# Designing a minibinder against a Myxococcales redoxin

The target is a redoxin domain-containing protein from a Myxococcales bacterium.

Target sequence: MAGNNRLKVGEQAPDFTAEALDGSKVSLSELSGRPVWLAFFRYAACPLCNFRVHQLLSVWPKSFADRNFVMYGIFQSPARKLEGLVKRHDPPFTIISDPKMDLYGKYRLETSMKGAFGPETRAAMKGAREAGIPLVRPWDGPASRVPADFLIDAHGMIQKAFYGENIAQHIPFEDVSSFLEAQTR

The site runs from Met113 to Ser144. A helix carrying Arg122, Met125, Lys126 and Arg129 lies between two loops, one bearing Met113 and Phe117, the other Leu135, Arg137 and Trp139.

Starting binder: DDEELVEDMVAFFREFLPDYAGFGNGDFSDEELRQIARAALKDGNDGEFIRYFFQYLDAYEAQQ

A model of the two together, with the target as the first chain:
Amino acid sequence: MAGNNRLKVGEQAPDFTAEALDGSKVSLSELSGRPVWLAFFRYAACPLCNFRVHQLLSVWPKSFADRNFVMYGIFQSPARKLEGLVKRHDPPFTIISDPKMDLYGKYRLETSMKGAFGPETRAAMKGAREAGIPLVRPWDGPASRVPADFLIDAHGMIQKAFYGENIAQHIPFEDVSSFLEAQTR
Amino acid sequence: DDEELVEDMVAFFREFLPDYAGFGNGDFSDEELRQIARAALKDGNDGEFIRYFFQYLDAYEAQQ
Repeated sequence: MAGNNRLKVGEQAPDFTAEALDGSKVSLSELSGRPVWLAFFRYAACPLCNFRVHQLLSVWPKSFADRNFVMYGIFQSPARKLEGLVKRHDPPFTIISDPKMDLYGKYRLETSMKGAFGPETRAAMKGAREAGIPLVRPWDGPASRVPADFLIDAHGMIQKAFYGENIAQHIPFEDVSSFLEAQTR
Repeated sequence: DDEELVEDMVAFFREFLPDYAGFGNGDFSDEELRQIARAALKDGNDGEFIRYFFQYLDAYEAQQ
């Protein structure tokens, strides 16, 4: 059945360690006690990823800035490309470079050729262009990489496992806001 | 060889080709883009199909 391989709500989030772009050490198990948003993006030059970061920055002050949680953005690109193409936008999340795609494997990230070219993806590409995001050629890893987002509670349990249906689709910001509100009760 | 996928690829590249490669929409017919898309899908894997597409597009342009 489709989606049988996906991580599910109620599972313990797969633990990992990584070095963030800023040199800090990341350990999911050491974040116990704080909610976590893991956002898996595609590659550094991807206009859809950059458009998503643009949108996140516009809503961050009102929706997320004063909330107690940790956000990581994970990318297929090597660190040097992320420095020039993602970090320059000053995103509010800690950037993790995963060019070997070890974390993509642990979290069962998907690829979809149908999701790469369909009408919803084309509409999102038009939106990125209208927002002034450059449409550039270089890419890293699978070009048909579909994003995913995971919301992990303070006990390390997955409360949302959002696998996109196309290469433009990340979790709606409203779903993240609702999760964070539930965590502060 | 899903013809629906090929048509989606043609629509995608027709719309965005000038932004990606600097080509105009009049540089290629829809049938030429279909042939390039089919060739790229035959030779490319999940991670490489766009690279093959632009390789074949560049090769086709060089023959003009």

This 64-residue minibinder meets the site mainly through helices 1 and 3. Residues numbered above 100 are the target's, and all edits are to the binder. Every structure and binding effect described here is computed rather than measured.

## Round 1: D46A and Q55S

Against the starting design, this pair is predicted to bind worse. In a binder loop, Asp46 hydrogen-bonds to the target's Thr111 and Ser144, whereas alanine only rests against Met113. Position 55 makes no lasting contact with either side chain, so the lost hydrogen bonds are the likelier cause.

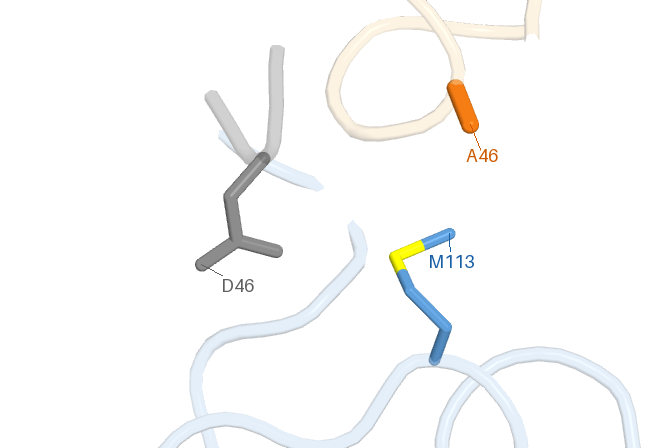
D46A near Met113, with the old binder laid onto the new pose (old side chain gray, new orange, target residues blue). Throughout, dashed lines are the polar contacts of just the one model drawn; the text follows the consensus of the predictions, so the two can differ.

## Round 2: M9N, L41R and F49L

With these edits, the modelled complex seems far more loosely bound. Met9 and Phe49 normally cover the target's Phe117, while Leu41 grazes Met113. The variant cannot be placed reliably, perhaps because this greasy patch is poorly served by smaller or more polar partners.

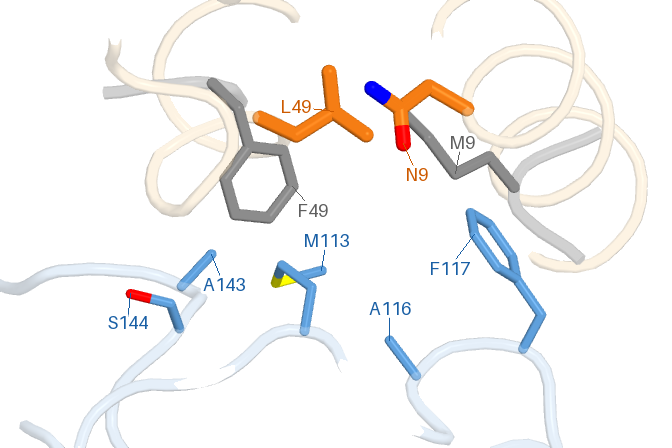
F49L and M9N near Met113, Phe117 and Ala143.

## Round 3: N45D and G47N

Predicted binding by this variant trails that of the running best. Gly47, in helix 3, lightly brushes the target loop around Pro142. Neither new side chain finds a steady partner, and neighbouring Asp46 loses its hydrogen bond to Thr111. The added charge or bulk may unsettle this corner.

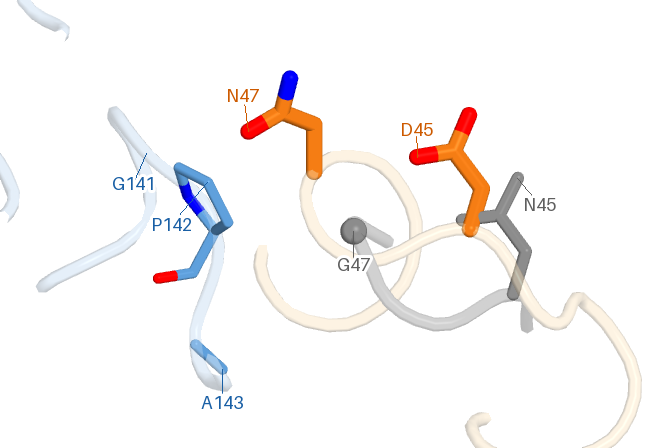
G47N and N45D beside Gly141, Pro142 and Ala143.

## Round 4: D8N, D19L and F28I

It would seem that these edits leave predicted affinity higher. In helix 1, Asn8 replaces a salt bridge to Arg122 with a hydrogen bond. Leu19 gives up the salt bridge to Arg129 but makes a backbone hydrogen bond with it, and Glu15 switches from Arg129 to Arg122. Loop position 28 stays clear of the target.

These arginines apparently need fewer acidic partners than the starting design offers, though no single edit can be credited. All three are carried forward.

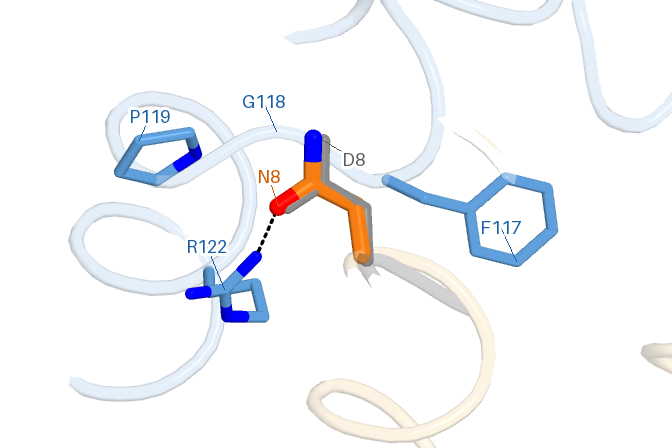
D8N beside Phe117 and Arg122.

## Round 5: D46E, G47F and L57R

Compared with the running best, this variant is computed to be far worse. Glu46 keeps a hydrogen bond to Ser144 but leaves Pro142, and Phe47 reaches Trp139. Along helix 3, Arg57 loses leucine's contact with Arg137, while Phe54 lets go of Leu135 and Pro138. Extra bulk and repulsion between the arginines could both displace the helix.

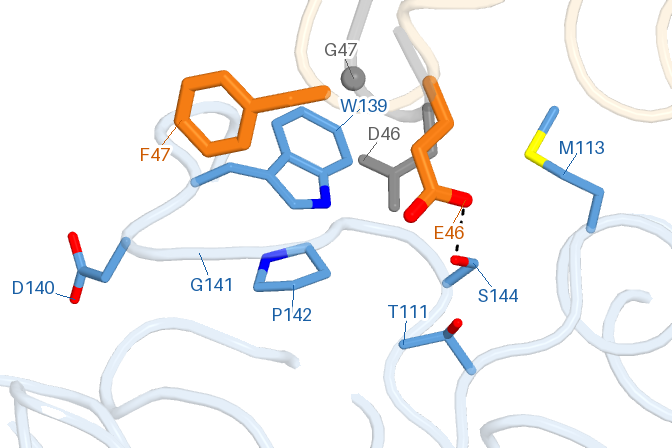
D46E and G47F near Trp139, Pro142 and Ser144.

## Round 6: F16Y, L19E and D58F

Here the predicted complex seems much looser. Tyr16 adds hydrogen bonds to the backbone of Arg122 and Lys126, and Glu19 forms a salt bridge with Arg129. However, Phe58 replaces a salt bridge to Arg137 with simple packing, and Phe54 again loses Leu135 and Pro138. New polar bonds must repay the cost of shedding water, and these may not cover the losses.

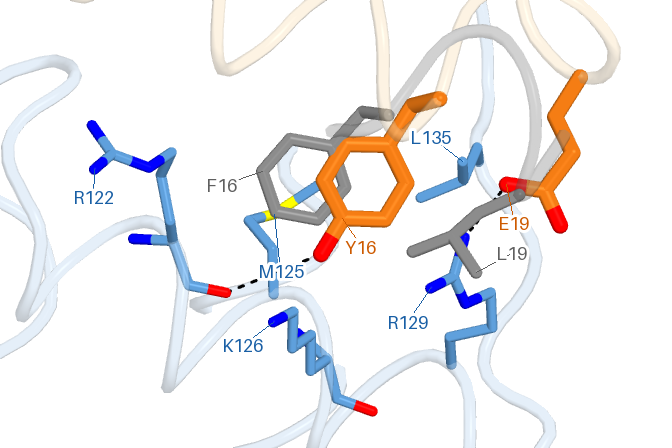
F16Y and L19E near Arg122, Lys126 and Arg129.

## Round 7: M9Y, Y20F and D46L

Modelled binding falls far behind that of the running best. The edits put a rigid ring where Met9 meets Phe117, remove the hydroxyl from Tyr20 near Arg129 and Leu135, and eliminate the Asp46 side chain's ability to hydrogen-bond to Ser144. No dependable binding arrangement emerges, so their effects cannot be separated.

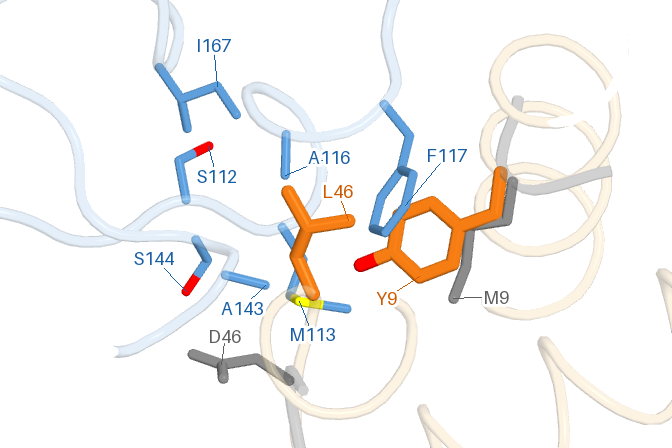
D46L and M9Y near Met113, Phe117 and Ser144, with the variant laid onto the earlier design's pose.

## Round 8: M9F, D58E and E61M

These edits appear to leave computed affinity much lower. Phe9 still touches Phe117, but the binder shifts on the target and Glu15 loses Arg122. In helix 3, both salt bridges to Arg137 disappear, even though Glu58 keeps its charge. Reach and geometry probably matter alongside charge.

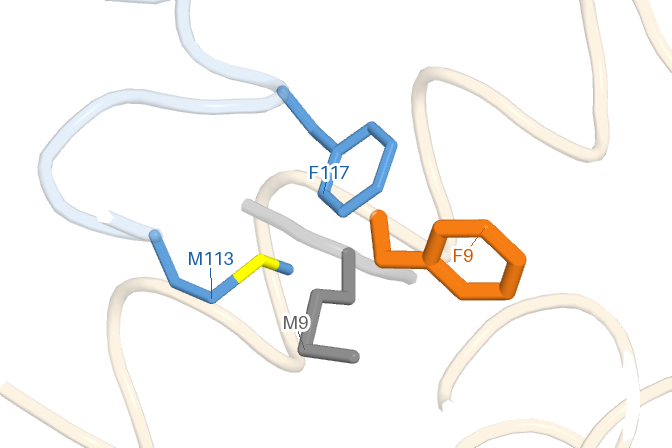
M9F beside Met113 and Phe117.

## Round 9: N8Q and F54L

The prediction for this pair is far worse than for the running best. Gln8 preserves asparagine's contacts with Phe117 and Arg122. Phe54 spreads across Leu135, Arg137, Pro138 and Trp139, whereas leucine reaches only Arg137 and Trp139. Losing the broad aromatic face is the more plausible explanation.

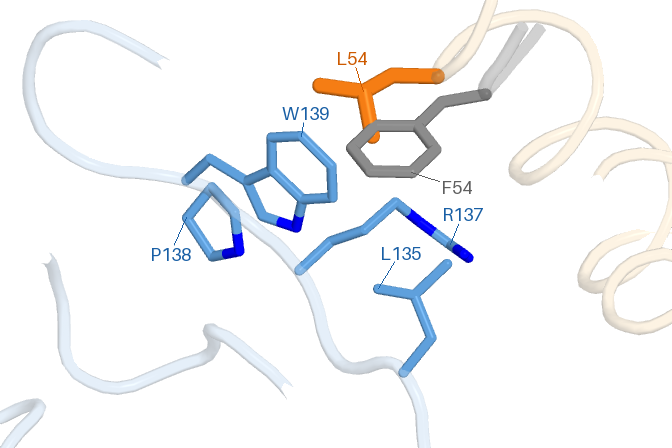
F54L against Leu135, Arg137, Pro138 and Trp139.

## Round 10: N8E, E15D and Y20W

With these edits, the complex is expected to be far less tightly bound. Glu8 and Asp15 both form salt bridges with Arg122, and Trp20 extends tyrosine's packing to Ile133 and Pro134. The contacts do not explain the drop, although crowding two acids around one arginine may be costly.

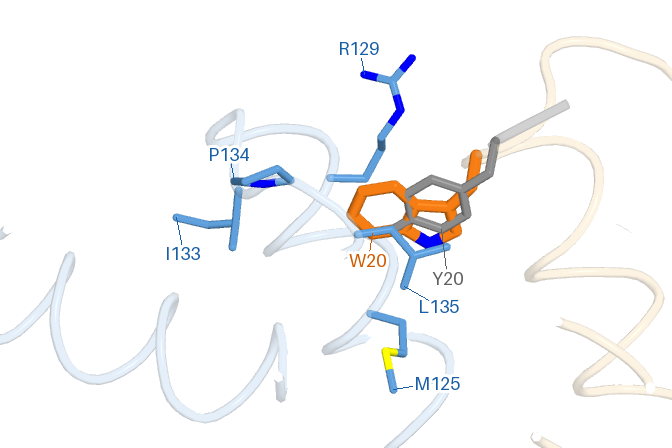
Y20W among Arg129, Ile133, Pro134 and Leu135.

## Round 11: L5Y, N8S and I50L

Predicted binding trails the running best by a wide margin. Leu5 normally lies against Met113 and Phe117, Asn8 bonds to Arg122, and Ile50 touches Phe117 and Trp139. All three border Phe117, so reshaping them together may spoil the fit, but the model settles on no trustworthy placement to inspect.

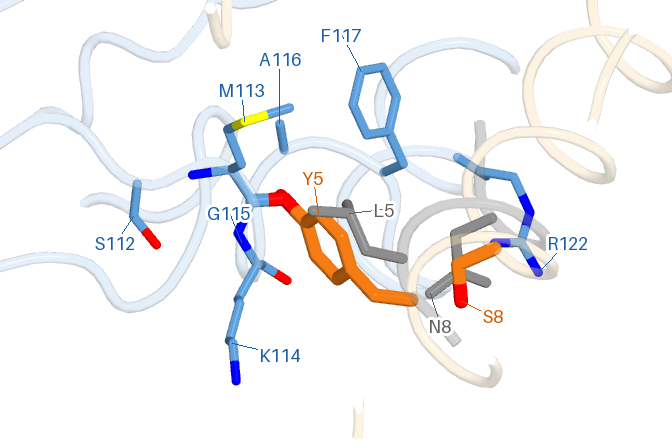
L5Y and N8S near Met113, Phe117 and Arg122.

## Round 12: L5M and Y20L

It would seem that this pair lowers modelled affinity. Met5 keeps Met113 but trades Phe117 for Lys114. Leu20 fails to maintain tyrosine's contacts with Arg129 and Leu135, suggesting that the end of helix 1 needs a larger side chain to reach the target.

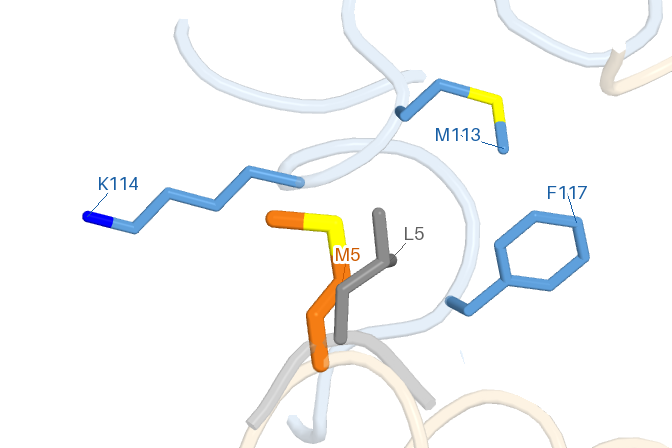
L5M near Met113, Lys114 and Phe117.

## Round 13: F12V, D46E and D58M

Relative to the running best, the predicted result is far worse. Phe12 bridges Phe117, Arg122 and Met125, a span that valine is probably too small to cover. The other edits lengthen the partner of Ser144 and remove a charge facing Arg137. With the variant's placement uncertain, any of them could contribute.

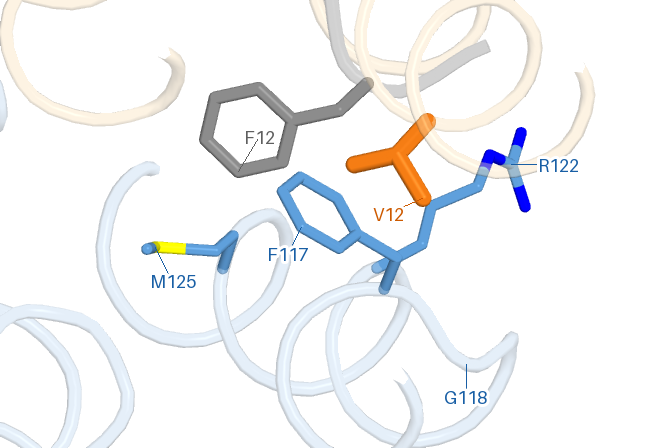
F12V near Phe117, Arg122 and Met125.

## Round 14: N8S, F16V and Y20W

With these edits, the computed complex seems more tightly bound. Ser8 loses the hydrogen bond to Arg122, and Val16 keeps Arg122 and Met125 but releases Lys126. Trp20 adds Met125 to tyrosine's contacts and hydrogen-bonds to the backbone of Ile133, while Leu19 now lies against Met125 and Lys126.

Y20W also appeared in round 10, with Phe16 still present. Shrinking position 16, one helical turn away, may let the indole settle properly, though other residues differ too. All three edits are carried forward.

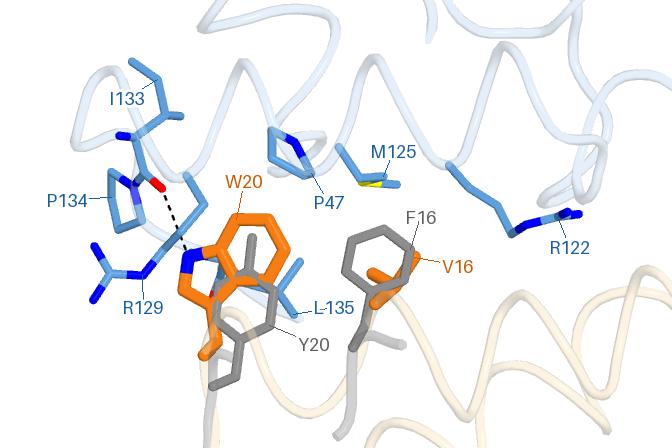
Y20W and F16V near Met125, Arg129, Ile133 and Leu135.

## Round 15: S8N and A11L

Predicted binding by this variant resembles that of the running best. Asn8 restores the hydrogen bond to Arg122 and touches Gly118, while Leu11 leans on Arg122 just as alanine does. The additions bring no clear net benefit, and neither is kept.

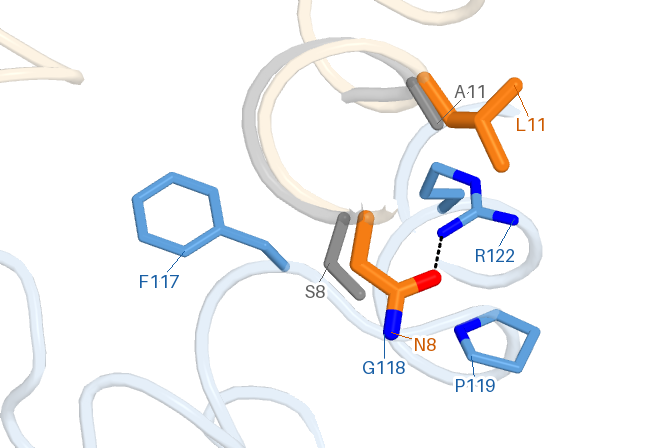
S8N and A11L beside Phe117, Gly118 and Arg122.

## Round 16: E15W, V16W and L19W

These edits seem to leave predicted affinity far lower. Trp15 cannot form the salt bridge to Arg122, Trp16 leaves Arg122 and Met125 for Leu135 and Trp139, and Trp19 loses Met125. The binder's Phe53 and Leu57 also part from Leu135. So many indoles probably overfill this face of helix 1.

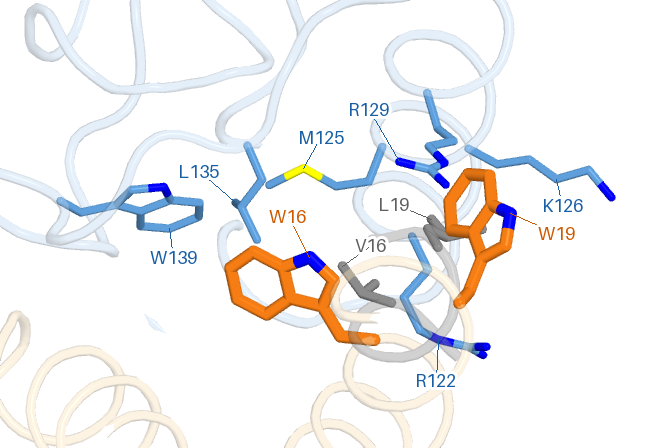
L19W and V16W near Met125, Arg129, Leu135 and Trp139.

## Round 17: S8N and G47N

Against the running best, this pair is predicted to bind better. Asn8 again reaches Gly118 and Arg122. Where glycine has no steady contact, Asn47 rests on Pro142 and hydrogen-bonds to the backbone of Gly141 and Ala143, a natural role for an amide.

The even result in round 15 points toward G47N, without isolating it. Since Asn47 found no partner in round 3, alongside N45D in the starting design, its value probably depends on context. Both edits are kept.

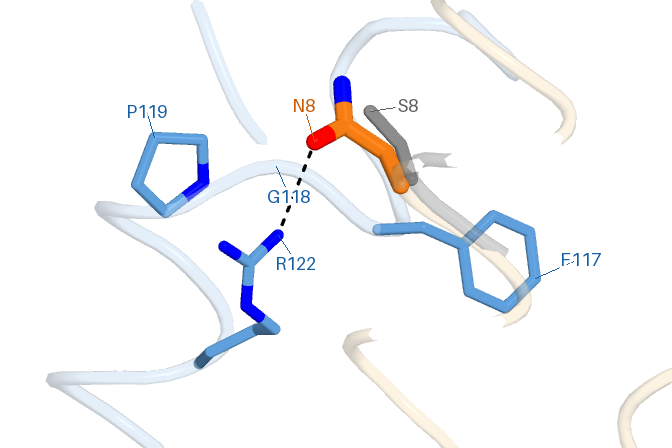
S8N beside Phe117, Gly118 and Arg122.

## What the target wants

The best design overall comes from round 17 and carries D8N, F16V, D19L, Y20W, F28I and G47N. It is predicted to bind far better than the start, and its interface is modelled with confidence.

Final binder: DDEELVENMVAFFREVLPLWAGFGNGDISDEELRQIARAALKDGNDNEFIRYFFQYLDAYEAQQ

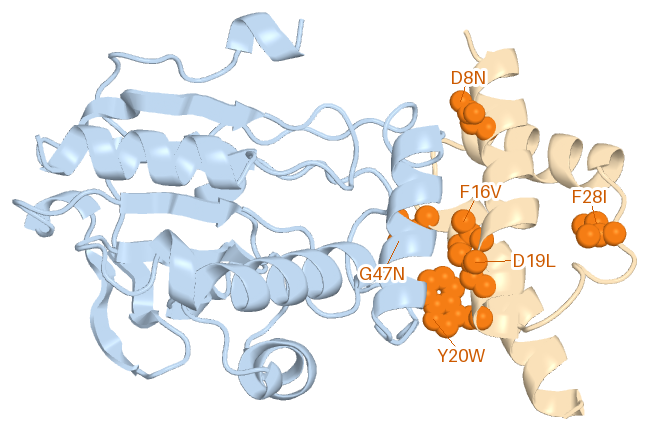
The final complex, with the target pale blue, the binder pale orange and side chains that differ from the start as orange spheres.

Because edits came in groups, these preferences are inferences. Around the target's Met113 and Phe117, the predictions favor a nonpolar cover of Leu5, Met9, Phe12 and Phe49. Along the target helix, they favor neutral Asn8 and acidic Glu15 at Arg122, with small Val16 and nonpolar Leu19 beside a large Trp20 that reaches Leu135 and the Ile133 backbone.

On the loop beyond, they favor Ile50 against Trp139, an aromatic ring at 54, and Leu57, Asp58 and Glu61 around Arg137. Short polar side chains, Asp46 and Asn47, suit the stretch from Gly141 to Ser144.

The predictions argue against replacing Met9 or Asp46, shrinking Phe12 or Phe54, giving up the salt bridges to Arg137, and crowding helix 1 with acids or tryptophans.